# Shaping a minibinder against a TIGR03067 domain protein

A tryptophan on one of the target's strands marks this binding site, with a loop rich in small residues close by. The target is a TIGR03067 domain-containing protein from an Omnitrophica bacterium, and the sequence may cover just one domain of it.

Target sequence: MNKILLTILLWTPALGSVFADDGPHQRSKAAIAELEIFSGTWEIILVNPEGATQNAKWLSFYEDWTYAAKDENGEKLWEGTFDLDPEATPKNWDHRSNDSAKKNGDVLGIYEIDGSLLRVSCVAGEWKDGEWTGKPRPKDFDPKDSDVSMELKRSESNK

Starting minibinder, 63 residues: SAIEEFRAMSKDYLKNQKKMTKEERKASLSYLRDFIEENDLNLPADMEESVLALYYHLRIFGG

A model of the two together, with the target as the first chain:
């Protein structure tokens, strides 16, 4: 009955291509282009509050919109998915570990890339009945508006 | 109180984490994350920085 309608939805243009929707959706051209510079491995160099990333040394962002946090030996500590909105001001970076996602957890954030430096600021919460339970997404990098902020440097080992 | 229980468990975890296996750490962090959720836990701003860091680690990354 509705195979044609489902096929059309799978092939549809960018209408409704917002992050965190059901199933895979086409990302915007801007997000896909941004992924090329966002992807790769970044060294965590500063975290506020100190220790919030525990034993993680690296964050690796992959072309399939997944990420992994890795320890000093390169072993994965946790994994998840992420989304980018580079057309927002500041640019948005949202992410959730696989464990957090099972409980409708999410992390809403902002980012700025300046050459090989990445800074981020984010807040954690849950989606309950379509409502966000955490603090509002940060509007700037002032630590008072975030749960965690970080500075990272692009790794020469890449990928 | 739930805050004091979380503080005590967090300090114990942080003290002992290097002696734990990966599986033991994952289990402990999962328990702490569930504790935060079950109690809708919010910590006062003057809590020890290491406890706040672990709390936000659990909120941000899920353990």
């Amino acid at each position: 009955m509705n195979k044609i309608l489902l096929t059309i939805l799978l092939w549809t243009p960018a209408l409704g291509s917002v992050f965190a929707d059901d199933g895979p959706h086409q990302r915007s051209k801007a997000a896909i282009a941004e992924l090329e510079i966002f992807s790769g491995t970044w060294e965590i160099i500063l975290v506020n509050p100190e220790g919030a990333t525990q034993n993680a040394k690296w964050l690796s962002f992959y072309e399939d919109w997944t990420y992994a946090a890795k320890d000093e030996n390169g072993e994965k500590l946790w994994e998840g998915t992420f989304d980018l909105d580079p057309e927002a001001t500041p640019k948005n970076w949202d992410h959730r570990s696989n464990d957090s996602a099972k409980k409708n957890g999410d992390v809403l954030g902002i980012y700025e890339i300046d050459g090989s430096l990445l800074r981020v600021s984010c807040v954690a919460g849950e989606w309950k009945d379509g409502e966000w339970t955490g603090k509002p997404r940060p509007k700037d990098f002032d630590p008072k508006d975030s749960d965690v902020s970080m500075e990272l440097k692009r790794s020469e080992s890449n990928k | 109180s739930a805050i004091e229980e979380f503080r005590a468990m967090s300090k114990d975890y942080l003290k002992n984490q290097k002696k734990m296996t990966k599986e033991e750490r994952k289990a402990s962090l999962s328990y702490l994350r569930d504790f935060i959720e079950e109690n809708d836990l919010n910590l006062p701003a003057d809590m020890e920085e290491s406890v706040l860091a672990l709390y936000y680690h659990l909120r941000i990354f899920g353990g």

All structures and binding outcomes here are computational estimates, and none has been measured.

The binder's third helix lies against that tryptophan, W78, and the target's P49–N55 loop, while its second helix forms salt bridges with target D99 and K103. Each trial makes one mutation in the baseline, the best design so far.

## The third helix and the target loop

Binder A53 rests against target P49, G51 and A52. What happens when A53G removes its methyl group?

Result: Predicted affinity rises, and A53G joins the baseline. Glycine only grazes the loop, but binder E49 now packs on target P49 and hydrogen-bonds to the backbone of target E50. Losing the methyl probably lets the helix settle closer, outweighing glycine's usual cost to helix stability.

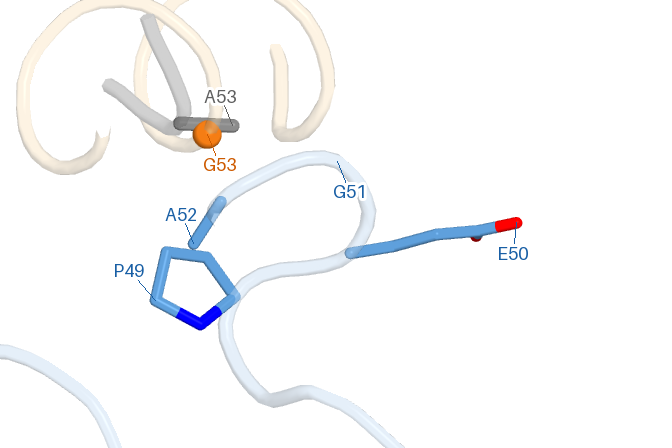
A53G beside target P49, E50, G51 and A52, with the old side chain in gray, the new one in orange and target residues in blue. The close-ups each come from a single predicted structure, whose polar contacts are dashed; the text goes by what most predictions agree on, which may be fewer bonds.

Binder G53 lightly touches target P49 through A52. How does G53M, with its flexible hydrophobic chain, fare there?

Result: The design ranks far lower, and no reliable bound arrangement emerges. The likely explanation is that methionine has no room between helix and loop.

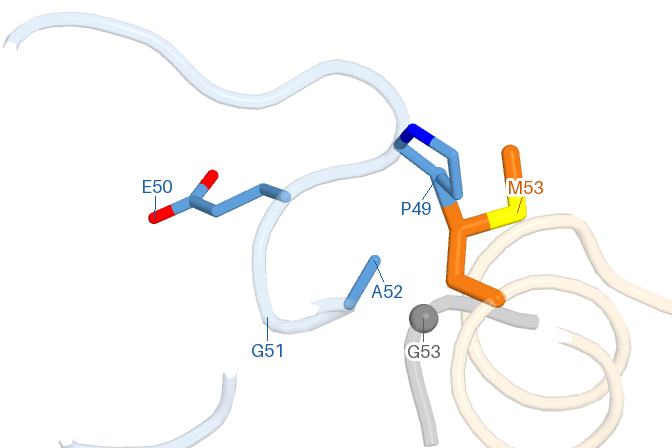
G53M with target P49, E50, G51 and A52.

## Around the main contact patch

In the second helix, binder E37 lies against target K103 and forms a salt bridge with it. What does E37F make of that contact?

Result: Predicted affinity hardly moves, so E37 stays. The ring packs on target K103 and E126, and binder Y56 gains a hydrogen bond to target D147. These gains may roughly repay the lost salt bridge.

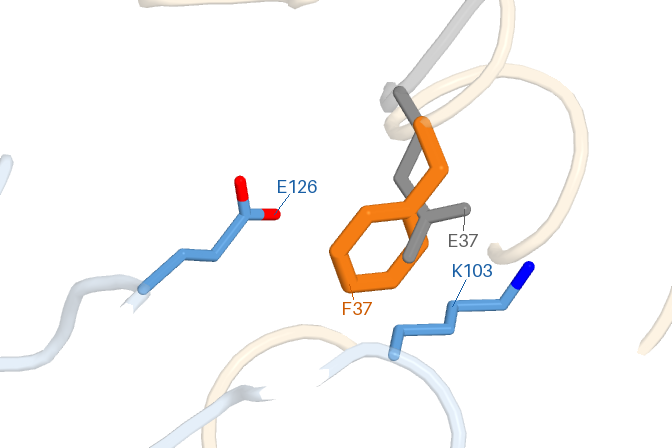
E37F with target K103 and E126.

Binder L54, in the third helix, packs on target Q54. How does the polar replacement L54Q compare?

Result: The modelled interface deteriorates sharply. The new glutamine scarcely reaches target Q54. Leucine probably supplies nonpolar packing, perhaps within the binder too, that an amide cannot match.

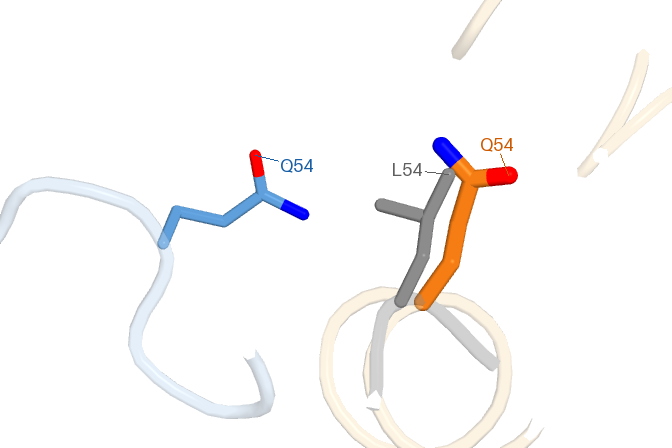
Binder mutation L54Q with target Q54.

Binder K22, in the second helix, just brushes target E75. What follows when K22L takes away its charge?

Result: This design ranks higher, and K22L is carried forward. Leucine makes light contact with target E75, K76 and L77. It may suit the nonpolar parts of those side chains, or relieve repulsion from K76, but such faint contacts leave the cause uncertain.

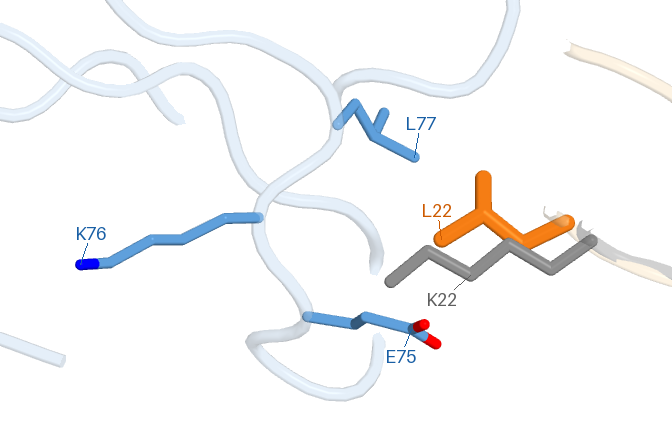
K22L with target E75, K76 and L77.

## The surface near the target's P49 and D147

Binder Y56 lays its ring against target P49, D147 and V148. What does the short, acidic side chain of Y56D do here?

Result: Predicted affinity falls steeply, and the binder has no dependable placement. Aspartate probably forfeits the ring's packing while bringing negative charge toward target D147.

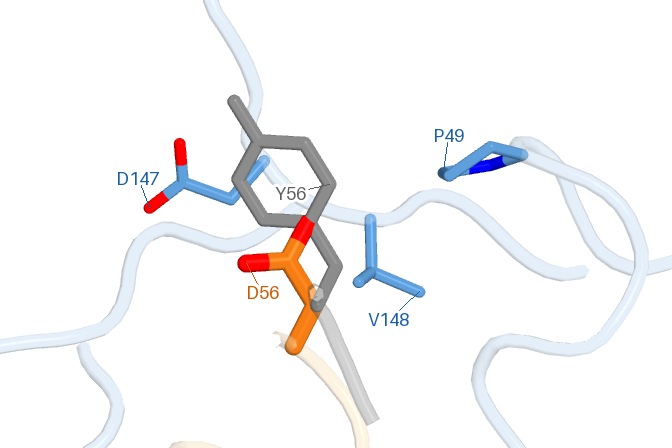
Y56D with target P49, D147 and V148.

With binder Y56 still on target P49, D147 and V148, what about a positive charge, Y56K?

Result: It ranks far below the baseline. Lysine forms a salt bridge with target D147 and keeps contact with P49, but loses V148 and sits near the like charge of target K135. Since both charges fare badly, the broad ring appears to matter more than charge pairing.

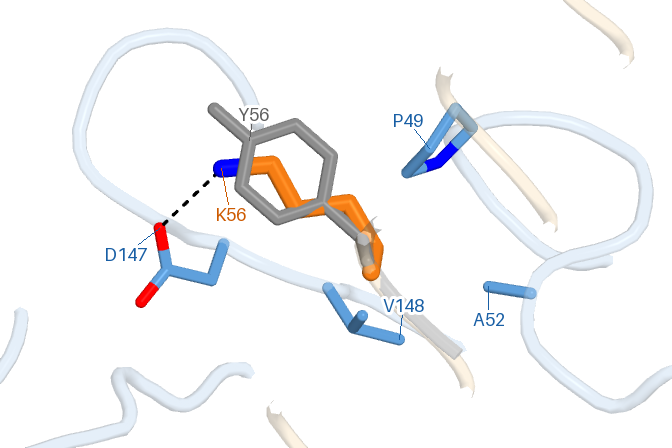
Y56K with target P49, A52, D147 and V148.

## The target loop and the region around W78

From the first helix, binder Q17 hydrogen-bonds to target N55. How does Q17M, similar in length but nonpolar, perform?

Result: The modelled interface deteriorates. Methionine cannot keep the hydrogen bond and only skims target Q54, while binder L54 loses its packing on that residue. The glutamine may help seat this edge of the interface.

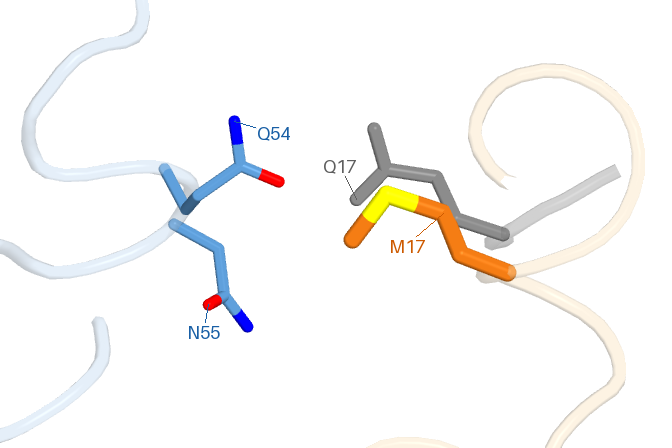
Q17M with target Q54 and N55.

Binder H57 hydrogen-bonds to the backbone of target A52 and nestles against A52, Q54 and W78. What comes of the larger ring in H57W?

Result: Predicted affinity drops a long way. Tryptophan keeps those neighbors and adds target T53, but the hydrogen bond is gone. Binder Q17, E49 and L54 also lose their respective contacts with target N55, the E50 backbone and Q54, suggesting that the bulk disturbs the fit along the loop.

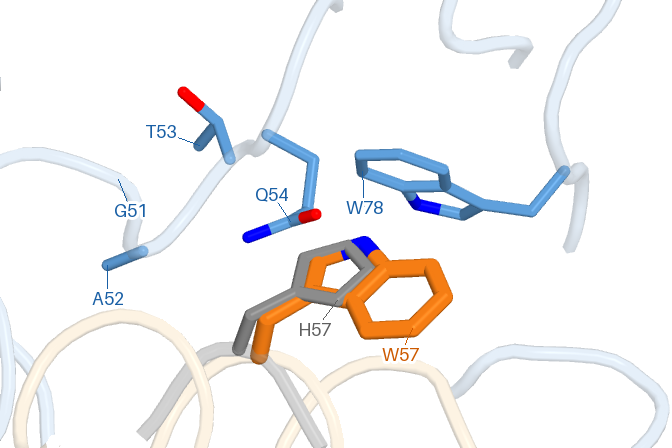
H57W with target G51, A52, T53, Q54 and W78.

The binder's terminal residue, G63, has no consistent contact with the target. What changes when G63N gives it a side chain?

Result: The design ranks lower. Asparagine brushes target L77, W78 and D99, while binder R33 gains packing on target D99 and a hydrogen bond to S100. These added contacts do not explain the decline.

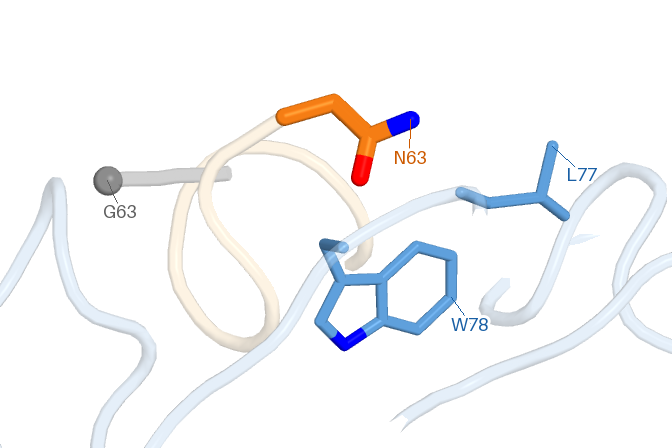
G63N with target L77 and W78, the old binder overlaid on the new pose.

Back at binder H57, bonded to the target's A52 backbone and packed against Q54 and W78, how does H57F compare?

Result: There is a large fall in predicted affinity. Phenylalanine packs on target A52, T53, Q54 and W78 but cannot donate a hydrogen bond, and binder Q17 loses its bond to target N55. Aromatic packing alone seems insufficient here.

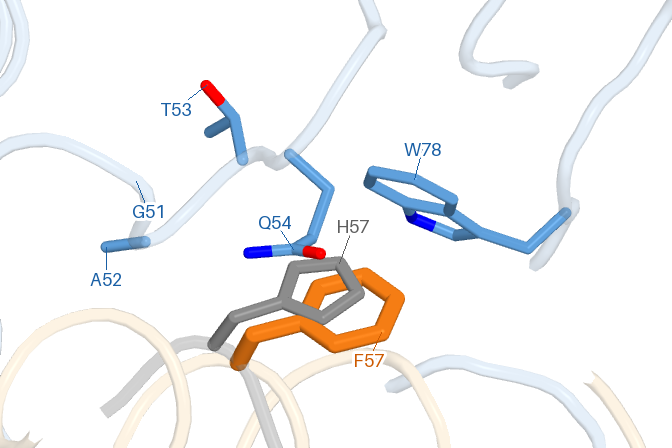
H57F with target G51, A52, T53, Q54 and W78.

Binder Y13, in the first helix, makes only glancing contact with target Q54. What is the effect of shrinking it with Y13V?

Result: Predicted affinity falls. Valine has no lasting target contact. Binder R25 gains a hydrogen bond to target Q54, but binder Q17 loses its bond to target N55 and binder L54 its packing on Q54. Tyrosine may therefore help by holding its neighbors in position.

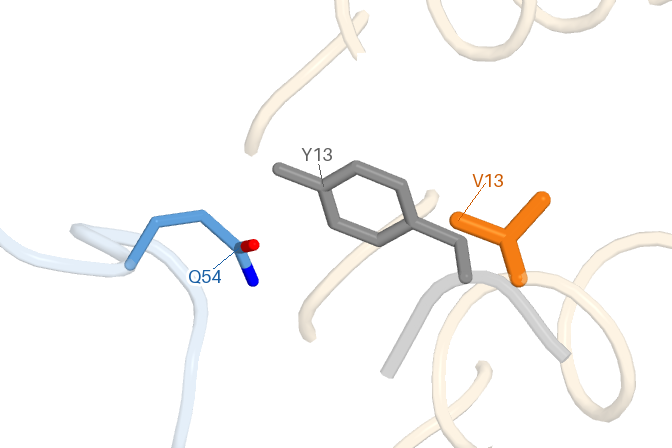
Y13V with target Q54.

Binder G53 skims target P49 through A52, a stretch that includes the acidic E50. What does G53K bring?

Result: The ranking drops sharply, with no trustworthy pose. As with methionine, a long side chain probably cannot fit, whatever attraction target E50 might offer.

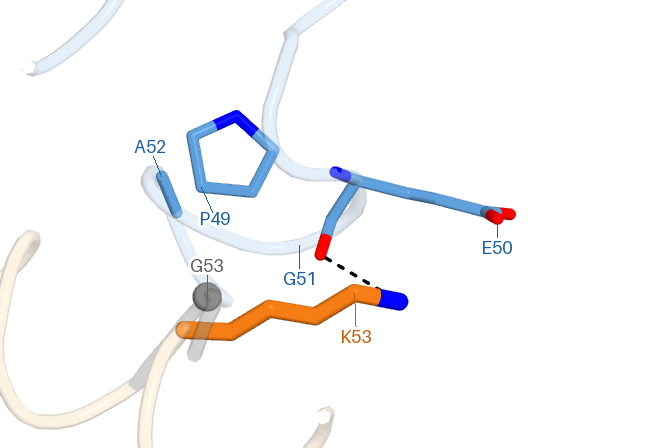
G53K with target P49, E50, G51 and A52.

Binder F61 packs against target T53, W78 and H95, and its backbone hydrogen-bonds to S97. How does F61R alter things?

Result: The ranking is about level, and F61 remains. Arginine keeps the W78 packing and the S97 bond, and adds a hydrogen bond to the backbone of target L77. That may offset its lost packing on T53 and H95, along with binder Q17's bond to target N55 and binder I60's contact with target A124.

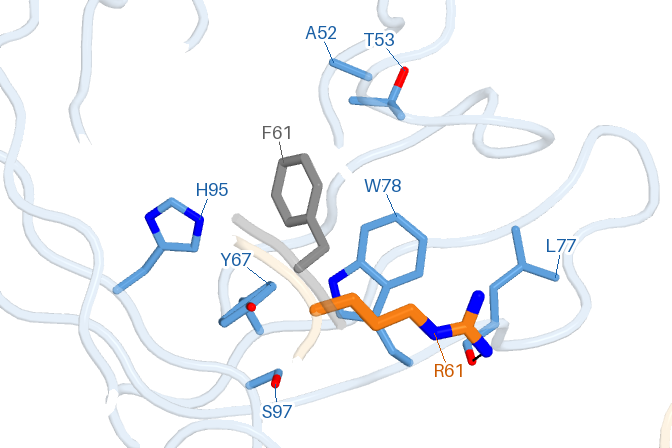
F61R with target A52, T53, Y67, L77, W78, H95 and S97.

Binder H57 sits among target A52, Q54 and W78, bonded to the A52 backbone. How does H57Y, a ring with a hydroxyl, fare?

Result: The modelled interface deteriorates greatly. Tyrosine packs on the same residues plus target T53, without the backbone bond. Binder Y56 gains a hydrogen bond to target D147, but binder Q17 and L54 lose their holds on target N55 and Q54. All three larger rings miss the A52 bond, which suggests that histidine's size and donor position suit this spot together.

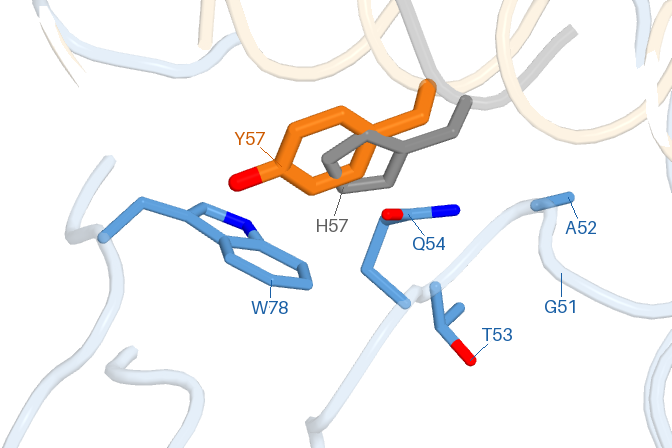
H57Y with target G51, A52, T53, Q54 and W78.

## The strands around the target's V107 and A124

Binder I60 presses on target V107, C122, V123, A124 and V148. What happens when I60V shortens it by one carbon?

Result: Predicted affinity rises substantially, and I60V enters the baseline. Valine retains packing only on target V107 and V148. Isoleucine may have crowded this hydrophobic patch, although the contacts alone do not account for so large a gain.

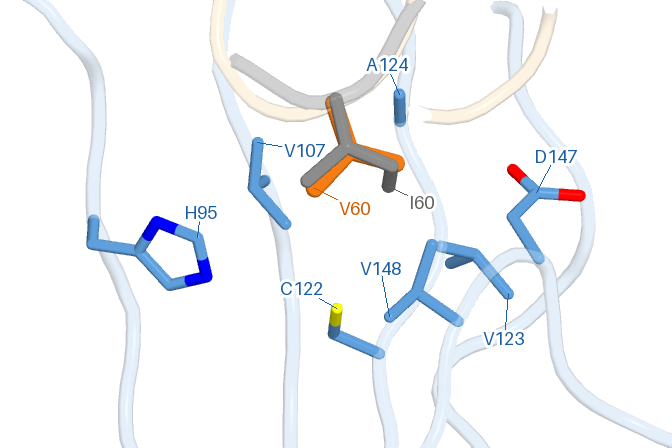
I60V with target H95, V107, C122, V123, A124, D147 and V148.

Binder R59 hydrogen-bonds to the backbone of target A124 and forms a salt bridge with D147. What does R59K do, with the same charge on a different group?

Result: Predicted affinity is essentially unchanged, and R59 is kept. Lysine loses both interactions and merely brushes target A124. They may contribute little overall, perhaps because water competes for these polar groups.

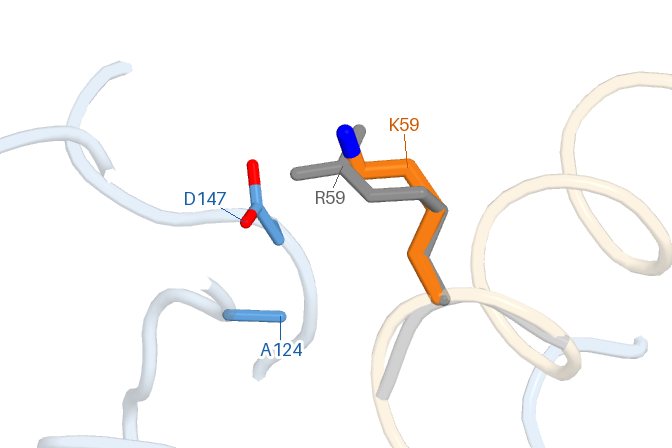
R59K with target A124 and D147.

## What this target wants from a binder

The best design is K22L+A53G+I60V. It ranks far above the start, and its interface is predicted with confidence.

Final sequence: SAIEEFRAMSKDYLKNQKKMTLEERKASLSYLRDFIEENDLNLPADMEESVLGLYYHLRVFGG

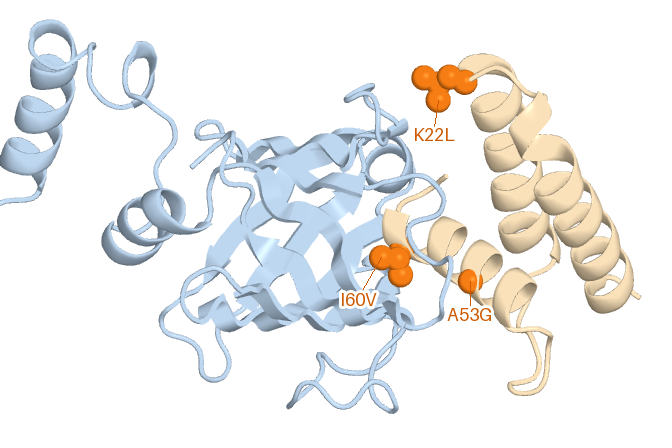
The final complex, with the target in pale blue, the binder in pale orange and side chains that differ from the start as orange spheres.

The predictions favor a closely fitted third helix. On the binder, they prefer glycine at 53 against the target loop and valine at 60 against target V107 and V148. They also favor a nonpolar L54 on target Q54, the ring of Y56 on target P49 and D147, and H57 beside target W78, bonded to the A52 backbone.

At the edges, the predictions favor binder Q17 for its hydrogen bond to target N55, Y13 as a likely support, leucine at 22 and glycine at 63. Binder positions 37, 59 and 61 each tolerate the one alternative tried.

The changes to avoid, by these predictions, are long side chains at binder position 53, glutamine at 54, charge at 56 and larger rings at 57. On this surface, a close fit appears to count for more than added contacts.